# Nanobody substitutions against a Streptomyces immunity protein

The target was an immunity protein 35 domain-containing protein from Streptomyces.

Target sequence: MTGTNPTDQIRAAAELLRALATAASTDETGRPTARWYFTEHGRHDSGYLYAANPTGPGARILRGGSSGPHGRGLRPHLAARHGEYIAAMDPTVGFALAAWLDSAVEDAGQVGPDPHALAVARQILDQETER

Starting nanobody, numbered sequentially along the chain: QVQLVESGGGLVQAGGSLRLSCAASGSIDDLAEVGWYRQAPGKQRELVAAILSDGLTYYGDFVKGRFTISRGNAKNTVYLQMNSLSVEDTAVYYCAAHKRLRPKYSREYWGQGTQVTVSS

Here is the predicted structure of the unmutated complex.
Amino acid sequence: MTGTNPTDQIRAAAELLRALATAASTDETGRPTARWYFTEHGRHDSGYLYAANPTGPGARILRGGSSGPHGRGLRPHLAARHGEYIAAMDPTVGFALAAWLDSAVEDAGQVGPDPHALAVARQILDQETER
Amino acid sequence: QVQLVESGGGLVQAGGSLRLSCAASGSIDDLAEVGWYRQAPGKQRELVAAILSDGLTYYGDFVKGRFTISRGNAKNTVYLQMNSLSVEDTAVYYCAAHKRLRPKYSREYWGQGTQVTVSS
């Protein structure tokens, strides 16, 4: 295999994931958006993605559209199966996963790169898996 | 299922007060939050006030201290005390609640609304 070695891939994935989780943890007004929930509306297993607010009601993360008199159901919504998965993988999980990848980098000198950490890293980086 | 029924709306003169009630079909202690929203004709629905399961309250910016959300002595009721009402407060007021069904999954329930009309 030519190219970046496995430990460097794990490190790069941890750095990218941490950067993305950091950016997603607040909105442009400084409001916290690190904890997510899917909230089902109505009868078709669909709904919206919300950021929990520890000092108030949640706010929708996906923007645009309207469900009011002027909107025609154009608000961004998710099927429940997708929305719940997305909410489970919020920035707080991103930070925990990045920390786990950091541990895999630290351990690689003694035990070699963890193949599961490498597989996760390659998915985050959208890189081909070696045979 | 959660059913929510609003009451207490009506016609009031500017400067006056109203108290809205929201009755839930079960204890509000089982709900992650209960809140009040309003929608005037031609406008988007907006948050008025919410009370969380731990008792913390939150208000829309336009409230400016005029409204107070509270729990009733009965375990199934939430109130919105509205003081210093103006014509701009004219809207249908809805009670809404979120019930957590799974760690990352909630369901939202809405009442049918109660009309508040403020005359000048």

All structures and binding effects here were computed, so experiments might show something different.

## A50F, P103V and Y105H

The mutant carrying A50F, P103V and Y105H was a poorer predicted binder than the start. In the nanobody's CDR3 loop, Tyr105 had packed against target Phe38, Glu40, Ala80 and Glu84 and hydrogen-bonded to Glu40, while the other two positions had no steady contacts. The smaller histidine may have filled that site less well, but the mutant could not be placed reliably.

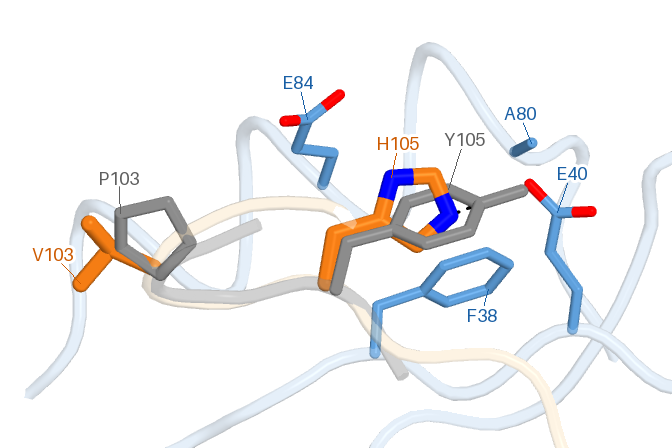
Y105H and P103V near target Phe38, Glu40, Ala80 and Glu84, with old side chains gray, new ones orange and target residues blue. These views use one predicted model apiece and draw its polar contacts as dashes; the discussion ignores those that don't recur across predictions.

## Y58V and E108D

Together, Y58V and E108D were predicted to impair binding. Tyr58 in CDR2 had rested on target Gly56 and Pro57, while Glu108 in CDR3 had hydrogen-bonded to target Glu40 and His41. The new binding geometry was uncertain, though shorter side chains might have struggled to reach their partners.

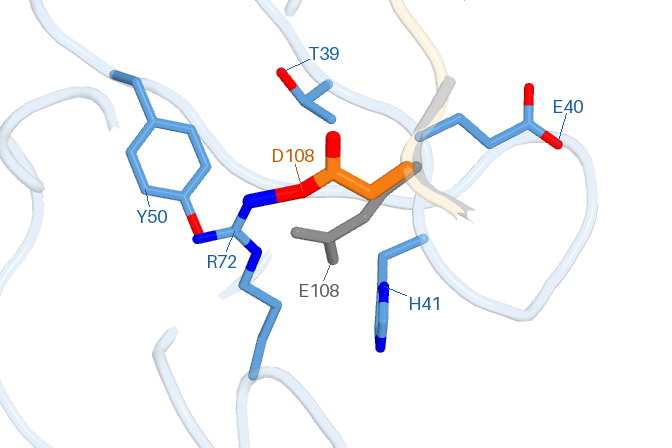
E108D beside target Thr39, Glu40 and His41.

## T57N and K104M

With T57N and K104M, the nanobody was expected to be a weaker binder. Its Thr57 had no steady partner, but Lys104 had hydrogen-bonded to the backbones of target Trp36 and Phe38 and formed a salt bridge with Asp90. No dependable complex emerged, though methionine's lack of charge was a plausible cause.

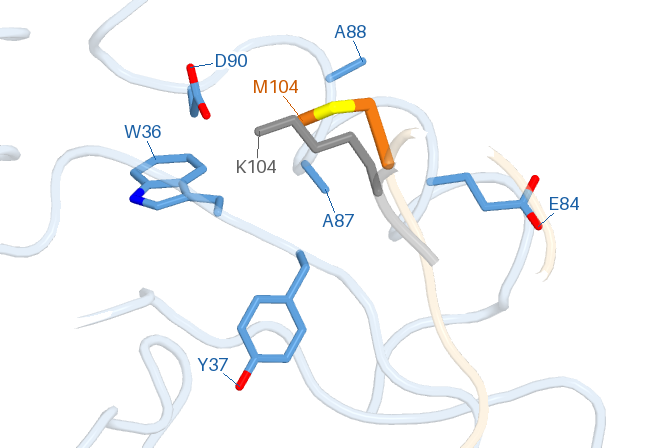
K104M among target Trp36, Ala87, Ala88 and Asp90.

## Y58M and S106F

Combining Y58M with S106F was predicted to improve binding greatly, and this mutant became the current lead. Like serine, Phe106 paired its backbone with target Phe38 and Glu40 and touched Thr39, but it also reached Tyr37 and Pro54. Met58 gave up the contacts with target Gly56 and Pro57, and the nanobody shifted, bringing its Glu33 and His98 against target Thr55. Covering more of the target strand with an aromatic ring probably helped, although neither substitution was tested alone.

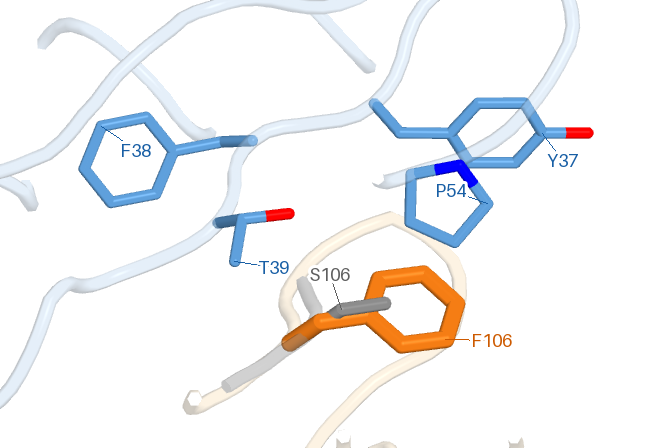
S106F with target Tyr37, Phe38, Thr39 and Pro54.

## H98T, Y105F and R107H

The CDR3 substitutions H98T, Y105F and R107H were predicted to be highly damaging. In the current lead, His98 touched target Thr55, while Tyr105 and Arg107 held target Glu40 through a hydrogen bond and a salt bridge. The mutant's position was unresolved, but removing both a hydroxyl and a positive charge may have left that glutamate poorly matched.

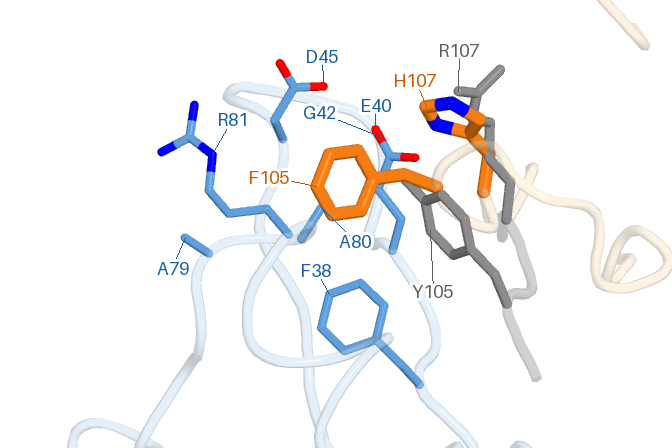
Y105F and R107H overlaid on the earlier pose, near target Phe38, Glu40 and Ala80.

## L52Y, M58Y and E108N

L52Y, M58Y and E108N gave a better predicted binder, which became the current lead. Tyr52 packed on target Gly56 and hydrogen-bonded to its backbone, where leucine had made no steady contact, and the restored Tyr58 again covered target Gly56 and Pro57. Nanobody His98 moved from target Thr55 to Tyr37 and Thr39. These gains may have outweighed Asn108's loss of hydrogen bonds to target Glu40 and His41.

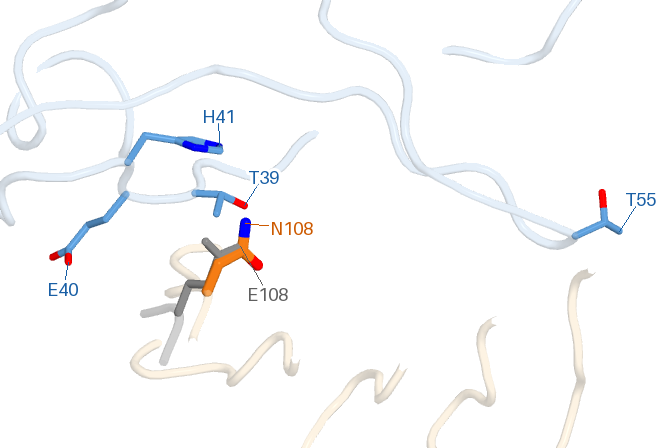
E108N alongside target Thr39, Glu40 and His41.

## Y58R, Y105F and F106N

The mutant with Y58R, Y105F and F106N was expected to be a much weaker binder. It removed the ring lying on target Gly56 and Pro57, the hydroxyl near target Glu40, and the ring against target Tyr37. Any of these could have mattered, and there was no trustworthy model of the complex to distinguish them.

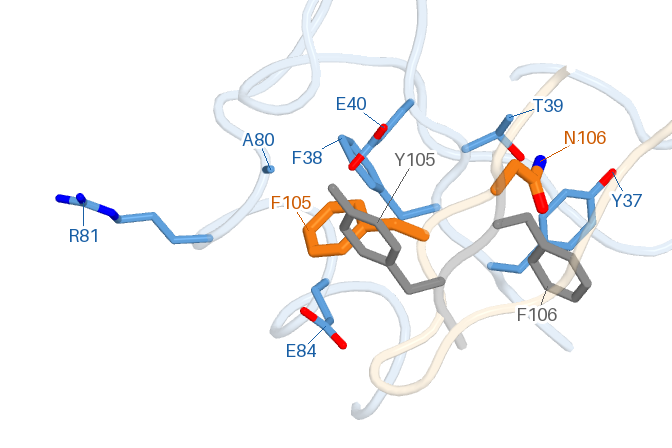
Y105F and F106N superimposed on the earlier pose, with target Tyr37, Thr39, Glu40 and Glu84.

## Y58F and F106L

Y58F and F106L were predicted to impair binding severely. Phe58 retained the packing on target Gly56 and Pro57. Leu106 kept its backbone hydrogen bonds but no longer reached target Tyr37, and nanobody His98 lost target Tyr37 and Thr39. This suggested that position 106 needed a broad ring more than hydrophobicity alone, though Y58F may have contributed.

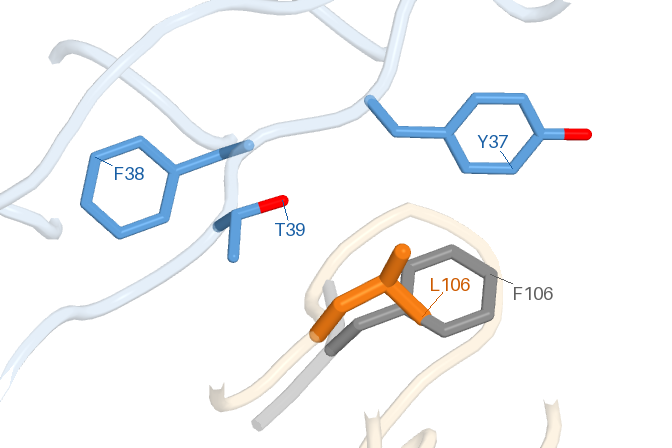
F106L next to target Tyr37, Phe38 and Thr39.

## Y52S and L56V

In CDR2, Y52S and L56V produced a poorer predicted binder. Ser52 lost tyrosine's hold on target Gly56, and Val56 lost leucine's glancing contact with target Pro54. Nanobody Tyr58 also came away from target Gly56 and Pro57, so the smaller residues may have seated CDR2 less well on this loop.

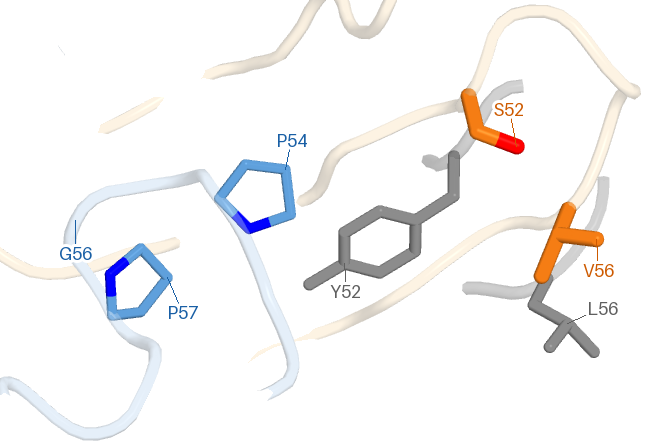
Y52S and L56V by target Pro54, Gly56 and Pro57.

## Y52S and K104I

Pairing Y52S with K104I was predicted to be very damaging. No convincing bound arrangement was found, but isoleucine could not have replaced lysine's salt bridge to target Asp90 or its side-chain hydrogen bond to Trp36. The drop exceeded that of the previous Y52S mutant, pointing toward a role for Lys104.

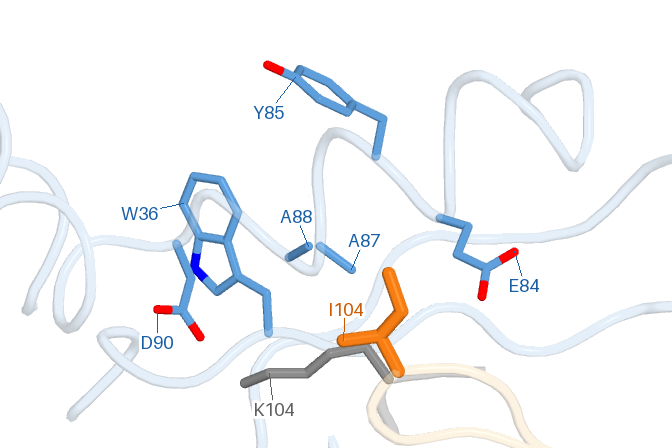
K104I placed on the earlier pose, near target Trp36, Ala87 and Asp90.

## Y52K, Y58I and Y105F

Replacing three tyrosines through Y52K, Y58I and Y105F was expected to yield a weaker binder. Lys52 and Ile58 lost the contacts around target Gly56 and Pro57, and the nanobody shifted. Phe105 preserved the packing but not the hydrogen bonds to target Glu40 and His44. Both lost ring surface and lost hydroxyls may have counted.

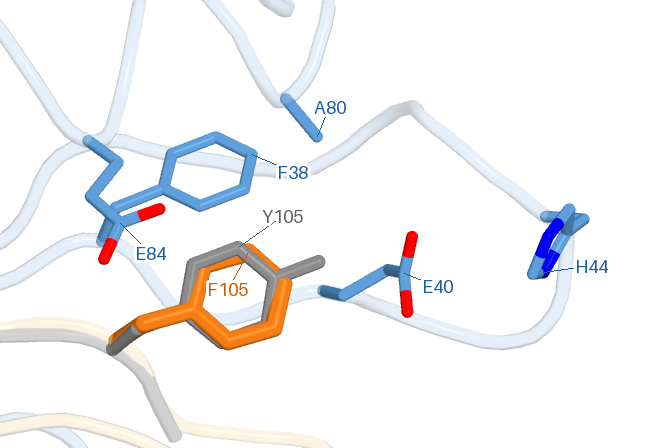
Y105F among target Phe38, Glu40, His44, Ala80 and Glu84.

## L56R and H98K

L56R and H98K were predicted to be advantageous, and both were carried into the current lead. Where leucine had only grazed target Pro54, Arg56 hydrogen-bonded to its backbone, a job suited to a long hydrogen-bond donor. Lys98 lost histidine's contact with target Tyr37 and only brushed Thr39. The arginine thus offered the more obvious explanation, although its effect was not isolated.

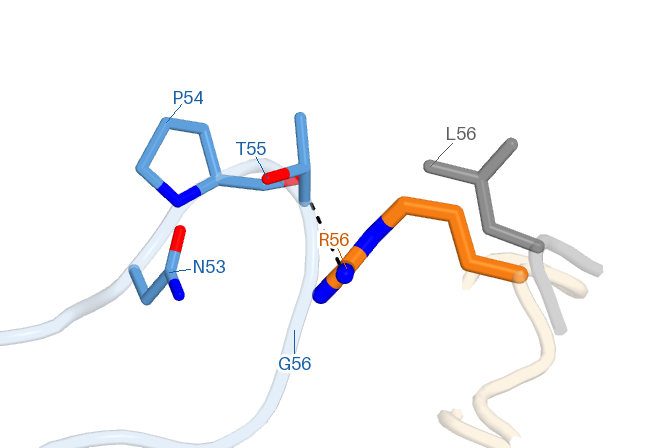
L56R beside target Asn53, Pro54, Thr55 and Gly56.

## R56Q and Y105K

With R56Q and Y105K, the nanobody was a poorer predicted binder. Gln56 lost the hydrogen bond to target Pro54. Lys105 formed a salt bridge with target Glu40 but gave up packing on Phe38 and Ala80. The new charge pair apparently could not cover the combined losses.

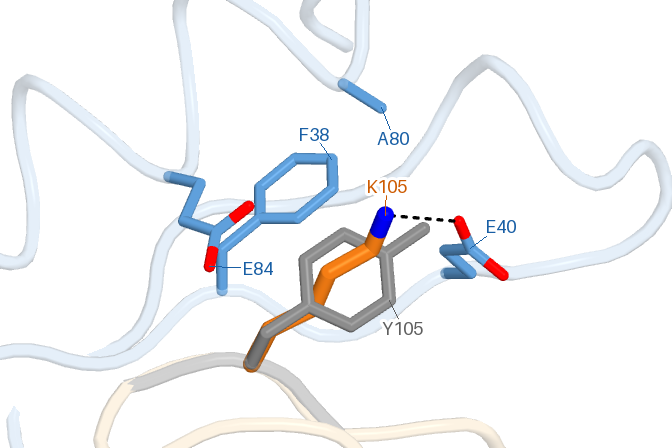
Y105K with target Phe38, Glu40, Ala80 and Glu84.

## R102Y and R107M

R102Y and R107M were predicted to impair binding sharply. The two arginines had formed salt bridges with target Glu84 and Glu40, respectively. Neutral replacements probably suited this acidic surface poorly, although the mutant's own contacts could not be established.

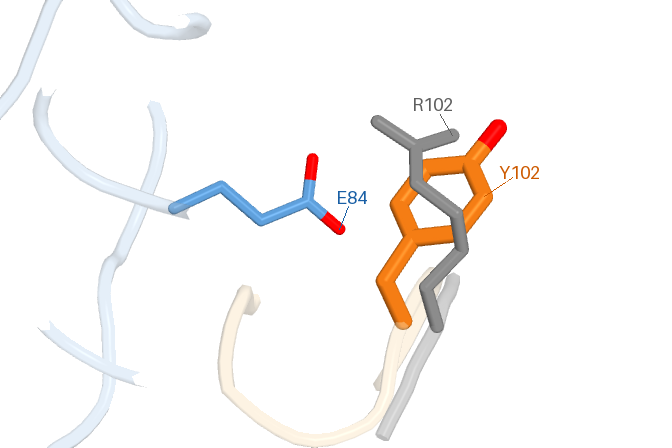
R102Y overlaid on the earlier pose, next to target Glu84.

## D54N, Y58V and F106Y

The combination of D54N, Y58V and F106Y was expected to make a weaker binder. Nanobody position 54 had no steady contact before or after, and Tyr106 reproduced phenylalanine's contacts. Val58 lost the packing on target Gly56 and Pro57, and nanobody Arg56 lost its bond to target Pro54, making a looser CDR2 the likelier cause.

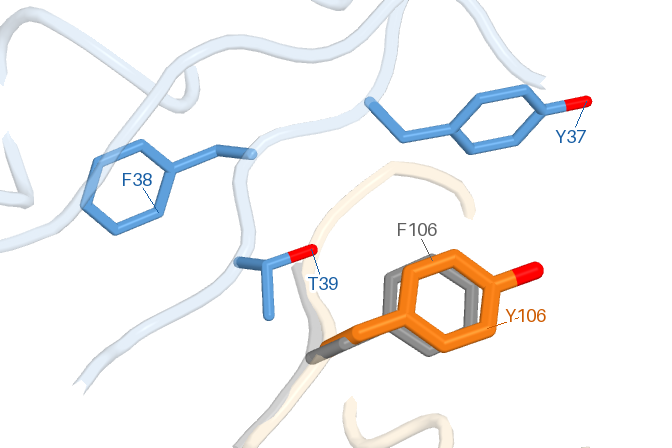
F106Y alongside target Tyr37, Phe38 and Thr39.

## The final design: L52Y, L56R, H98K, S106F and E108N

The best design was the lead established by L56R and H98K. It was a far better predicted binder than the start, with an interface modelled at moderate confidence.

Final sequence: QVQLVESGGGLVQAGGSLRLSCAASGSIDDLAEVGWYRQAPGKQRELVAAIYSDGRTYYGDFVKGRFTISRGNAKNTVYLQMNSLSVEDTAVYYCAAKKRLRPKYFRNYWGQGTQVTVSS

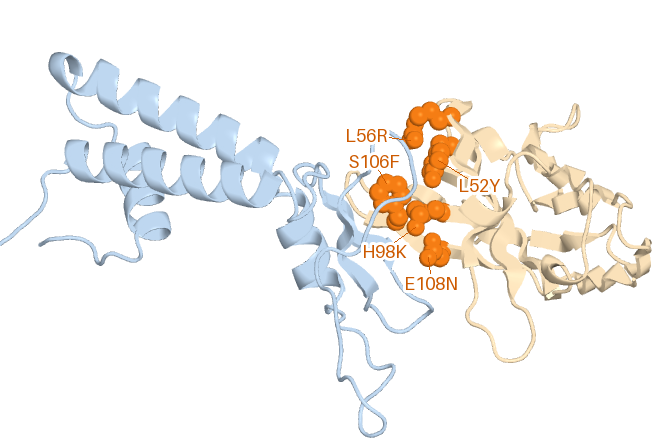
The final complex, with the target pale blue, the nanobody pale orange and side chains that differ from the start as orange spheres.

## What the predictions favored

The predictions favored a CDR3 that paired its backbone with the target strand at Phe38 and Glu40 and carried two aromatic residues: phenylalanine at 106 against target Tyr37 and Thr39, and tyrosine at 105 between that strand and the helix bearing Ala80 and Glu84. Around them, positively charged Arg102, Lys104 and Arg107 matched target Glu84, Asp90 and Glu40, respectively.

In CDR2, the preferred design combined Tyr58 over target Gly56 and Pro57 with Arg56 reaching the backbone of target Pro54. It also kept Tyr52, though that residue was not among the final steady contacts.

Mutants that neutralized the CDR3 positive charges or removed the rings at 105 or 106 fared worse, as did most that removed the ring at 58. Because substitutions always came in groups, these were inferred preferences, but the predictions argued against giving up either the salt bridges or the aromatic packing.